The binder covered a patch of β-strands and adjoining loops on β-L-arabinobiosidase (HypBA2) from Bifidobacterium longum subsp. longum. All structures and binding effects described here were predicted by computation, and none was measured in an experiment.

The target sequence, possibly a single domain of the enzyme: TNVDSASKSTTNVAKDADVTGTTYAEKDTNYPAKNAVDGKTVMESFWGTKGSENKTDTLNIKFKDGKQKIDDIRLYFYQSSSSQTISGYAEPANYKLEYQKDDGTWAPIADQVRTPNYAGANYNRIQFTPVETTTIRVTFTPQAGMAVGVKEIEAYNT

The starting antibody Fv: VH: QVQLVQSGAEVKKPGASVKVSCKAFGYTFHSYFMHWVRQAPGQGLEWVGWIKPNSGNTNYAQKFQGRVTMTRDTSISTAYMELSRLRSDDTAVYYCARIWQAYDAFDIWGQGTMVTVSS VL: DIQMTQSPSSVSASVGDRVTIACRASESIYSHLNWYQQRPGKAPQLLIYAASRLQSGVPSRFSGSGSGTDFTLTINSLQPEDFATYYCQQSWTGPYTFGGGTKLEIK

This is the structural model for those sequences.
Amino acid sequence: TNVDSASKSTTNVAKDADVTGTTYAEKDTNYPAKNAVDGKTVMESFWGTKGSENKTDTLNIKFKDGKQKIDDIRLYFYQSSSSQTISGYAEPANYKLEYQKDDGTWAPIADQVRTPNYAGANYNRIQFTPVETTTIRVTFTPQAGMAVGVKEIEAYNT
Amino acid sequence: QVQLVQSGAEVKKPGASVKVSCKAFGYTFHSYFMHWVRQAPGQGLEWVGWIKPNSGNTNYAQKFQGRVTMTRDTSISTAYMELSRLRSDDTAVYYCARIWQAYDAFDIWGQGTMVTVSS
Amino acid sequence: DIQMTQSPSSVSASVGDRVTIACRASESIYSHLNWYQQRPGKAPQLLIYAASRLQSGVPSRFSGSGSGTDFTLTINSLQPEDFATYYCQQSWTGPYTFGGGTKLEIK
């Protein structure tokens, strides 16, 4: 059959992904990188960069089932509030989305439409021309004086 | 039509201040950071800073820290850049530019505002 | 700050020629490089983003290539409207710095 939509799925292929290669992955033992792919968007389950001296930090997501076709990424940021015991977190000033090509090199994901255009305080949806890849990475530039917390990253073929 | 329209040319004496405006049309102003870039006569492009219209948060190039202030009025979709303690080497065309944050590319530019600093 | 070096600073060429312009970053910016065209007396206009992606409305005679620190803008079969100054700009991390420009003049 003609099936350009046949592989559409509601399956989050980033869930339980291998996050090896993430910068600052394990230095904050309370907020390790695996929290960004554990399927939980609750406030205590996030990857946190507090204490990082890096200008940017990169979350690396290798899909557990190998090469996937994706066209839709969802990013959920943690932000501190006046009622929270976990301080110093806000959405990043910006984030960069890249995928790994078959030859092992990285390319920016093309034709991104971000909702919202800048990094939203919590939920961000990024739709794009489909890519087939084993691995994506997201590089975050924090706001001055703040750290970045990623509650979850999800990837879909919609 | 998406466009940025800037205020007119200014002639200032050393030590004075200048405030340039940049009015946005055709897009949701508070959804994009606004950047400012200047170009001295016959020279290249130099980044000055940005403002996030939602919050008013700013980030300035180190060279301009203490002399530049960026503000906005979201009710009229307008960004402002004020540069104080002007000197002759501040003579330049000042551009506002919208950033397409997926690629941090300046996809829409204002027409530029010439600021001339002379005694 | 990441420093961007363009070469040459100027080039003279004829309509129909192929021209290449180089841009080098002081550290890896991966593929986060944008190119702008600035005609005399006008604001710059986005030409290429993400090293190799053409902005909407840009003719296919323009192309970009490179990654890491070394990037190239190529213009095939120059047209009269292509005589302008070209700037690269890194978009990896702020401040988003520009190259010094390359002026393309008619021979």

Binder residues carry H: or L: for the heavy or light chain, and unprefixed residues belong to the target. Numbering is sequential along each chain, without an antibody numbering scheme.

At the start, CDR-H1 and CDR-H2 met the loop bearing Asn117 and Tyr118, while CDR-H3 reached Asn94, Lys96 and the stretch from Ile109 to Arg114. The light chain lay over Lys96, Pro108 and Thr139. Each round was built on and compared with the parent sequence, meaning the best design up to that point.

Round 1 tested H:Gln101→Tyr + L:Tyr30→Asn. The glutamine, in CDR-H3, had rested against Tyr118 and made a backbone hydrogen bond to Asn94, whereas the CDR-L1 tyrosine had no lasting contact. Computed binding was about unchanged, and the parent sequence stayed. H:Tyr101 bonded to the backbone of Ala93 and Asn94, and L:Asn30 only grazed Glu98 and Arg137, with no apparent net benefit.

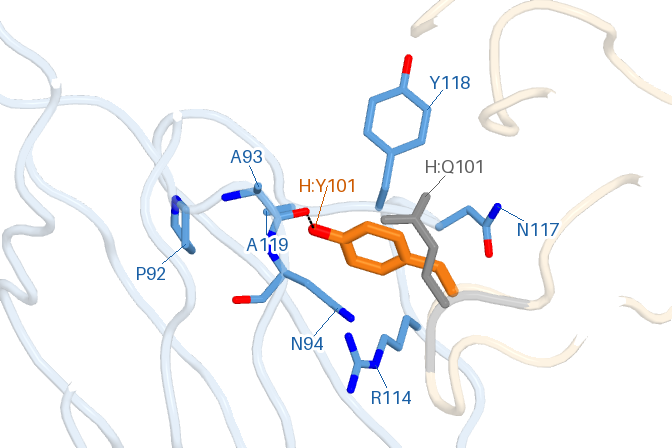
H:Gln101→Tyr is shown near Ala93, Asn94 and Tyr118, with the old side chain gray, the new one orange and target residues blue. Throughout, dashed lines are the polar contacts of just the one model drawn; the discussion ignores those that don't recur across predictions.

Round 2 paired H:Ser31→Thr + H:Trp100→Leu. The CDR-H1 serine had bonded to Asn117 through its backbone, and the CDR-H3 tryptophan had brushed Gln112 and Asn117. The modelled interface probably deteriorated, so neither mutation was kept. H:Thr31 retained the bond and reached Tyr118, while H:Leu100 skimmed Asn117 alone and L:Ala50 lost Pro108. These contacts offered no clear explanation.

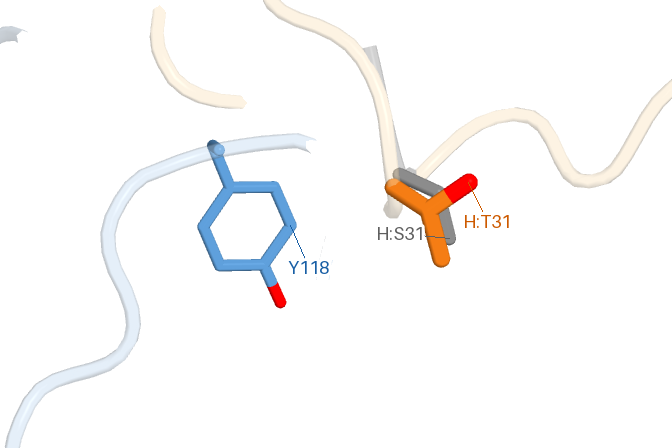
H:Ser31→Thr is shown beside Tyr118.

Round 3 brought H:Lys52→His + L:Tyr30→Ser. The lysine, in CDR-H2, had formed a salt bridge with Glu91 and leaned on Tyr118, while the tyrosine lacked a steady partner. This variant was predicted to bind more tightly and became the parent sequence. H:His52 kept Tyr118 without the salt bridge, L:Ser30 hydrogen-bonded to Glu98, and the H:Gln101 backbone gained a bond to Arg114. A small hydroxyl side chain may have suited the space beside Glu98, although either mutation could have supplied the gain.

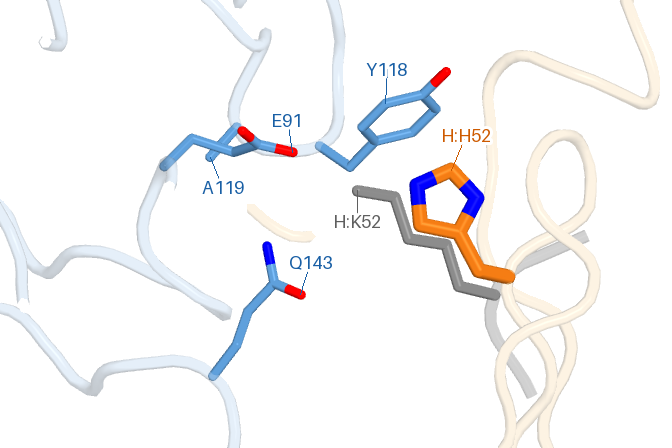
H:Lys52→His is shown with Glu91, Tyr118 and Gln143.

In round 4 the mutations were H:Gln101→Met + L:His32→Ile. The glutamine had been hydrogen-bonded to Ala93, Arg114 and Asn117. The CDR-L1 histidine had lain against Lys96, Glu98 and Pro108, with a hydrogen bond to Glu98. Computed binding went down, and the pair was dropped. H:Met101 lacked the side-chain bond to the Ala93 backbone, L:Ile32 reached only Pro108, and several heavy-chain contacts with Tyr118 vanished. Losing either the amide or the flat ring could have been responsible.

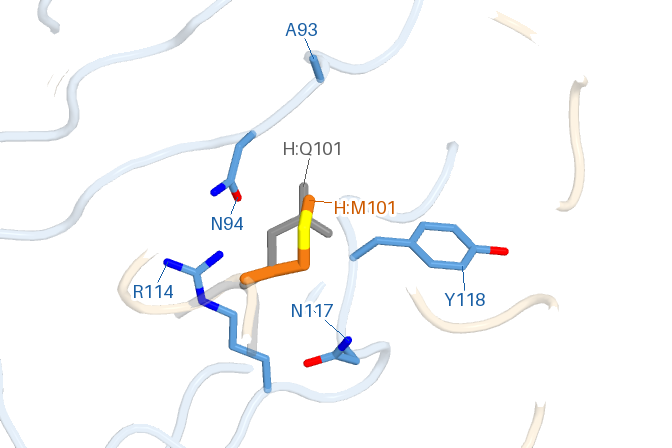
H:Gln101→Met is shown among Ala93, Asn94, Asn117 and Tyr118.

Round 5 combined H:His52→Lys + H:Ala102→Asp. The histidine had touched Tyr118, and the CDR-H3 alanine had nestled against Gln112 and Arg114. The result was expected to be a far weaker binder and was discarded. No reliable bound arrangement emerged, so new contacts could not be read. Because the starting design had accommodated H:Lys52, suspicion fell on the aspartate, whose charge may have been costly in a snug site, but it was not tested alone.

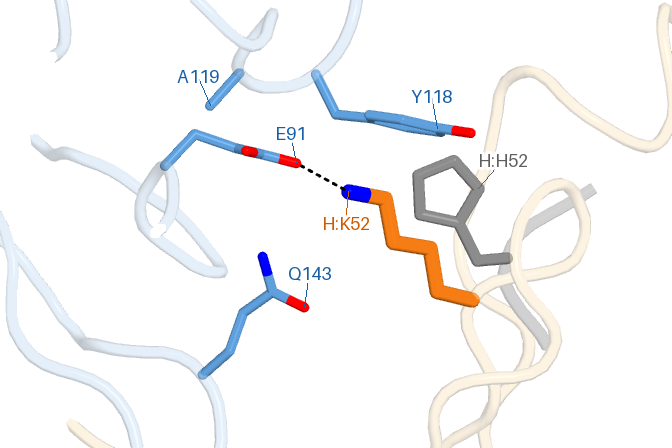
H:His52→Lys is shown with Glu91, Tyr118 and Gln143.

Round 6 tried H:His52→Val + L:His32→Phe, replacing one histidine next to Tyr118 and another next to Lys96, Glu98 and Pro108. The modelled interface improved, and both mutations entered the parent sequence. H:Val52 still met Tyr118, and L:Phe32 kept the same neighbours without the Glu98 hydrogen bond. H:Gln101 also lost its backbone bonds to Arg114 and Asn117. Better nonpolar packing, or a lower cost of shedding water, was a plausible cause, though the two mutations' shares could not be separated.

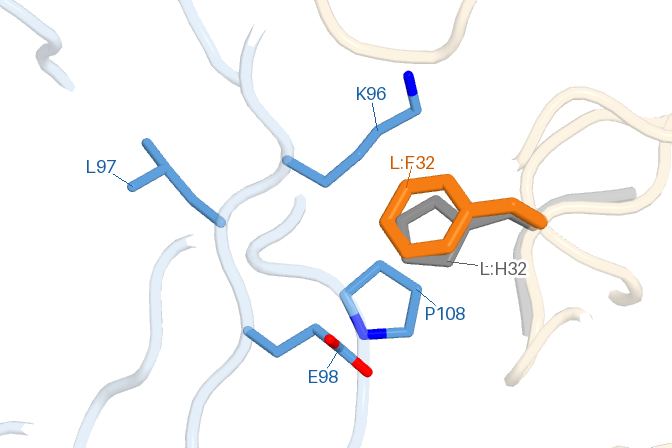
L:His32→Phe is shown with Lys96, Glu98 and Pro108.

Round 7 made the single mutation H:Ala102→Gly, removing the methyl group that had sat against Gln112 and Arg114. The design was predicted to bind more weakly, so alanine remained. Glycine made only glancing contacts, H:Gln101 lost Tyr118 and its bond to Asn94, and H:Tyr103 shifted its packing from Gln112 to Pro108 and Ile109. The methyl likely both filled space and restrained the loop.

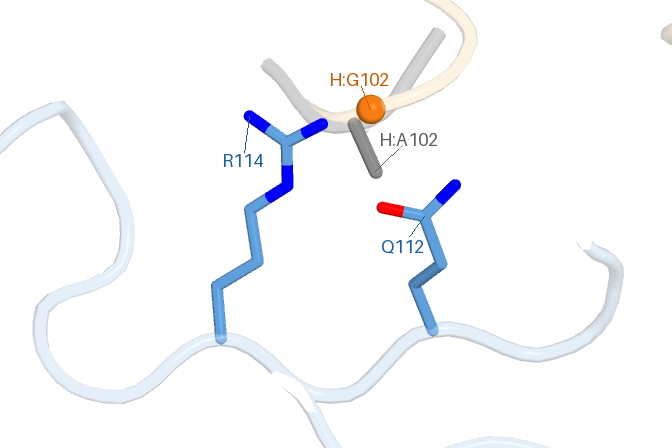
H:Ala102→Gly is shown beside Gln112 and Arg114.

Round 8 introduced L:Gly94→Glu in CDR-L3, where glycine had scarcely reached Lys55. It scored about level with the parent sequence and was not retained. The glutamate's backbone bonded to Lys55 and H:Asn57 bonded to Gln143, but CDR-H3 gave up contacts with Asn94, Gln112 and Arg114. Gains and losses may have cancelled.

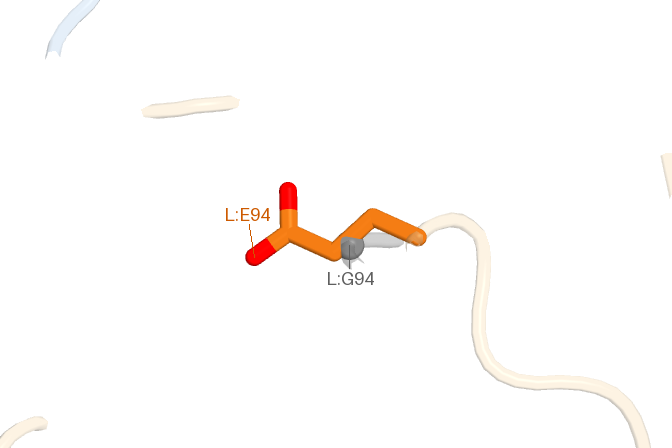
L:Gly94→Glu is shown with no target residue close enough to draw.

Round 9 tested L:Gly94→Tyr, replacing the same glycine at the fringe of Lys55. Computed binding went up, making this the parent sequence. The tyrosine made a backbone bond to Lys55 and settled against Thr141, while H:Ala102 lost Arg114. Since glutamate had made the same bond without benefit, the ring's contact with Thr141 was the likelier source of the gain.

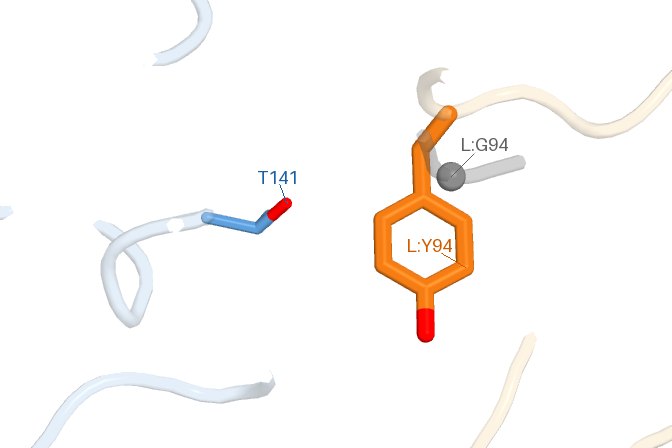
L:Gly94→Tyr is shown beside Thr141.

Round 10 examined H:Gln101→His. The glutamine had bonded to the Ala93 backbone and to Asn94, while lying against Asn94 and Tyr118. Predicted binding held roughly steady, and the parent sequence stood. Histidine rested on Asn117 and Tyr118 without those bonds, and H:Asp104 lost its own bond to Asn94. New packing, including H:Tyr103 against Ala110, may have compensated.

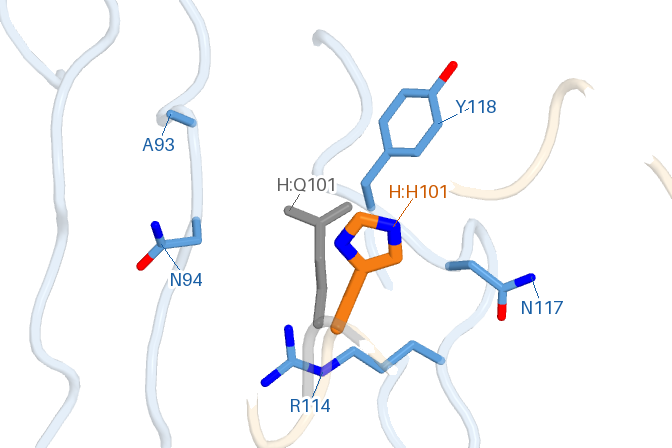
H:Gln101→His is shown among Ala93, Asn94, Asn117 and Tyr118.

In round 11, L:Ala50→Tyr replaced a CDR-L2 alanine that had touched Pro108. The modelled interface deteriorated sharply, and the mutation was rejected. The tyrosine bonded to Glu98 and contacted Ala107 and Pro108, but H:Ala102 lost Gln112, and H:Tyr103 lost its bonds to the backbone of Asp111 and Gln112. The bulky ring probably shifted the binder, gaining local contacts at the expense of CDR-H3.

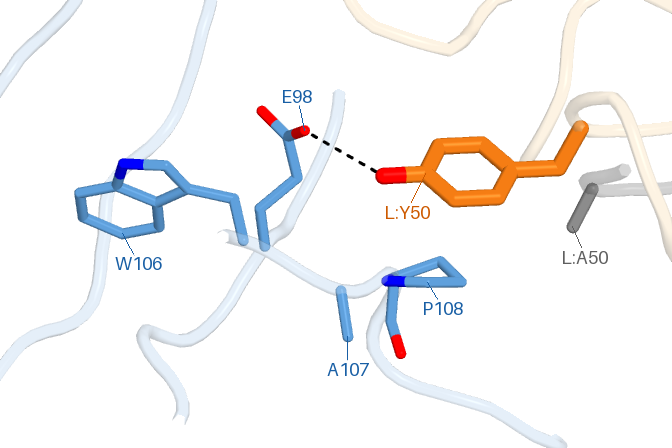
L:Ala50→Tyr is shown with Glu98, Trp106, Ala107 and Pro108.

Round 12 made H:Gln101→Trp, at the glutamine that had engaged Ala93, Asn94 and Tyr118. This design scored below the parent sequence and was set aside. Tryptophan kept the backbone bond to Asn94 and lay on Asn117 and Tyr118, but made no bond to Ala93. H:Ala102 and H:Tyr103 lost the same contacts as in round 11. As tyrosine and histidine had been tolerated here, the larger indole may have displaced its neighbours.

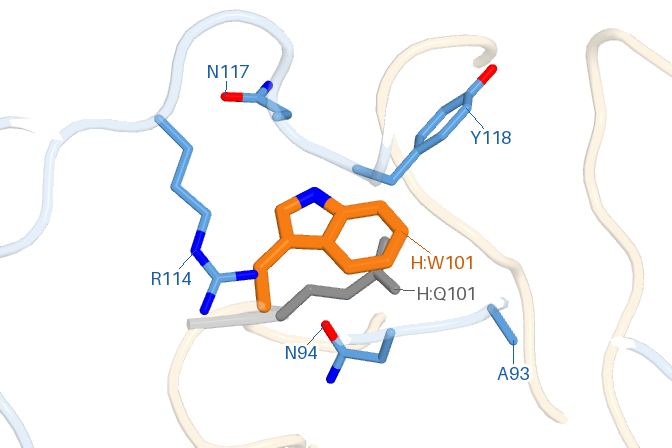
H:Gln101→Trp is shown with Asn94, Arg114, Asn117 and Tyr118.

Round 13 tried H:Gln101→Thr, again replacing the contacts with Ala93, Asn94 and Tyr118. Computed binding probably went down, and glutamine was kept. Threonine bonded to Asn117 and still touched Tyr118, while H:Tyr103 lost its bond to the Gln112 backbone. The short, branched side chain seemingly could not reach Ala93 and may have tugged the loop out of position.

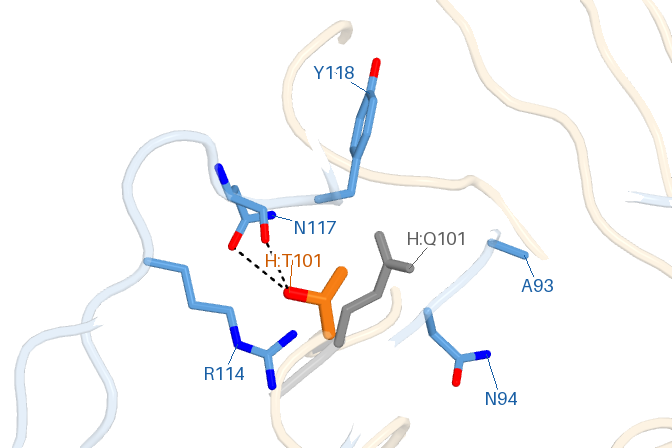
H:Gln101→Thr is shown among Ala93, Asn94, Asn117 and Tyr118.

Round 14 tested H:His30→Met in CDR-H1, where the histidine's backbone had bonded to Tyr118. The variant was predicted to bind about as tightly as the parent sequence, which was retained. Methionine made the same bond, although H:Asn54 lost its bond to Tyr118 and H:Gln101 its packing against Asn94. A contact made through the main chain probably depended little on the side chain.

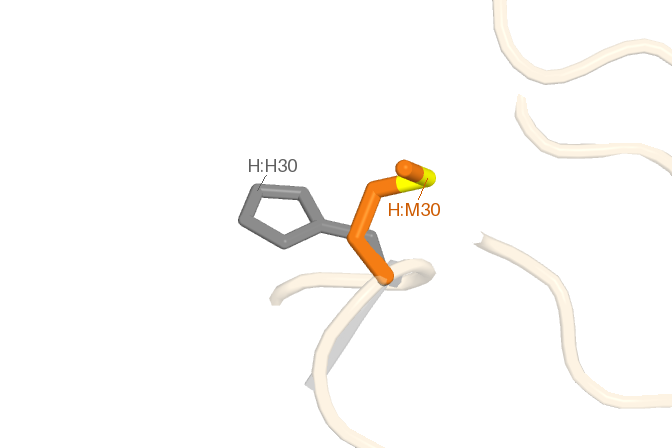
H:His30→Met is shown with no target residue close enough to draw.

The best design overall came from round 9 and was expected to be a far stronger binder than the start, with a confidently modelled interface. It carried H:Lys52→Val + L:Tyr30→Ser + L:His32→Phe + L:Gly94→Tyr.

Its sequence: VH: QVQLVQSGAEVKKPGASVKVSCKAFGYTFHSYFMHWVRQAPGQGLEWVGWIVPNSGNTNYAQKFQGRVTMTRDTSISTAYMELSRLRSDDTAVYYCARIWQAYDAFDIWGQGTMVTVSS VL: DIQMTQSPSSVSASVGDRVTIACRASESISSFLNWYQQRPGKAPQLLIYAASRLQSGVPSRFSGSGSGTDFTLTINSLQPEDFATYYCQQSWTYPYTFGGGTKLEIK

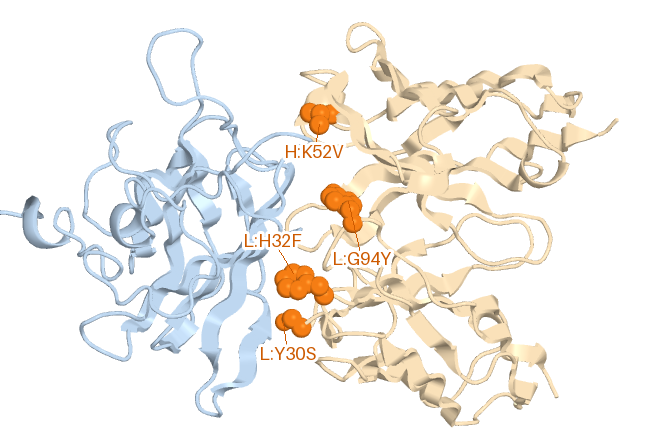
The whole final complex is shown with the target pale blue, the binder pale orange and the side chains that differ from the start as orange spheres.

Against this target, the predictions favored an undisturbed CDR-H3, with H:Tyr103 bonded to the backbone of Ile109, Asp111 and Gln112, and H:Asp104 paired with Asn94 and Lys96. Alanine was preferred at H:102. Glutamine suited H:101, where histidine, and tyrosine within a double mutation, did about as well. Around that core they favored an aromatic ring at L:94 against Thr141 and a small residue at L:50 against Pro108. On the evidence of paired mutations only, they also favored a compact nonpolar residue at H:52 beside Tyr118, a small hydrogen-bonding one at L:30 near Glu98, and a flat ring at L:32 across Lys96, Glu98 and Pro108. They disfavored a bulky ring at L:50, tryptophan and probably threonine at H:101, and glycine and probably aspartate at H:102. New contacts did not pay off in the models when they came with the loss of H:Tyr103's bonds to the target backbone.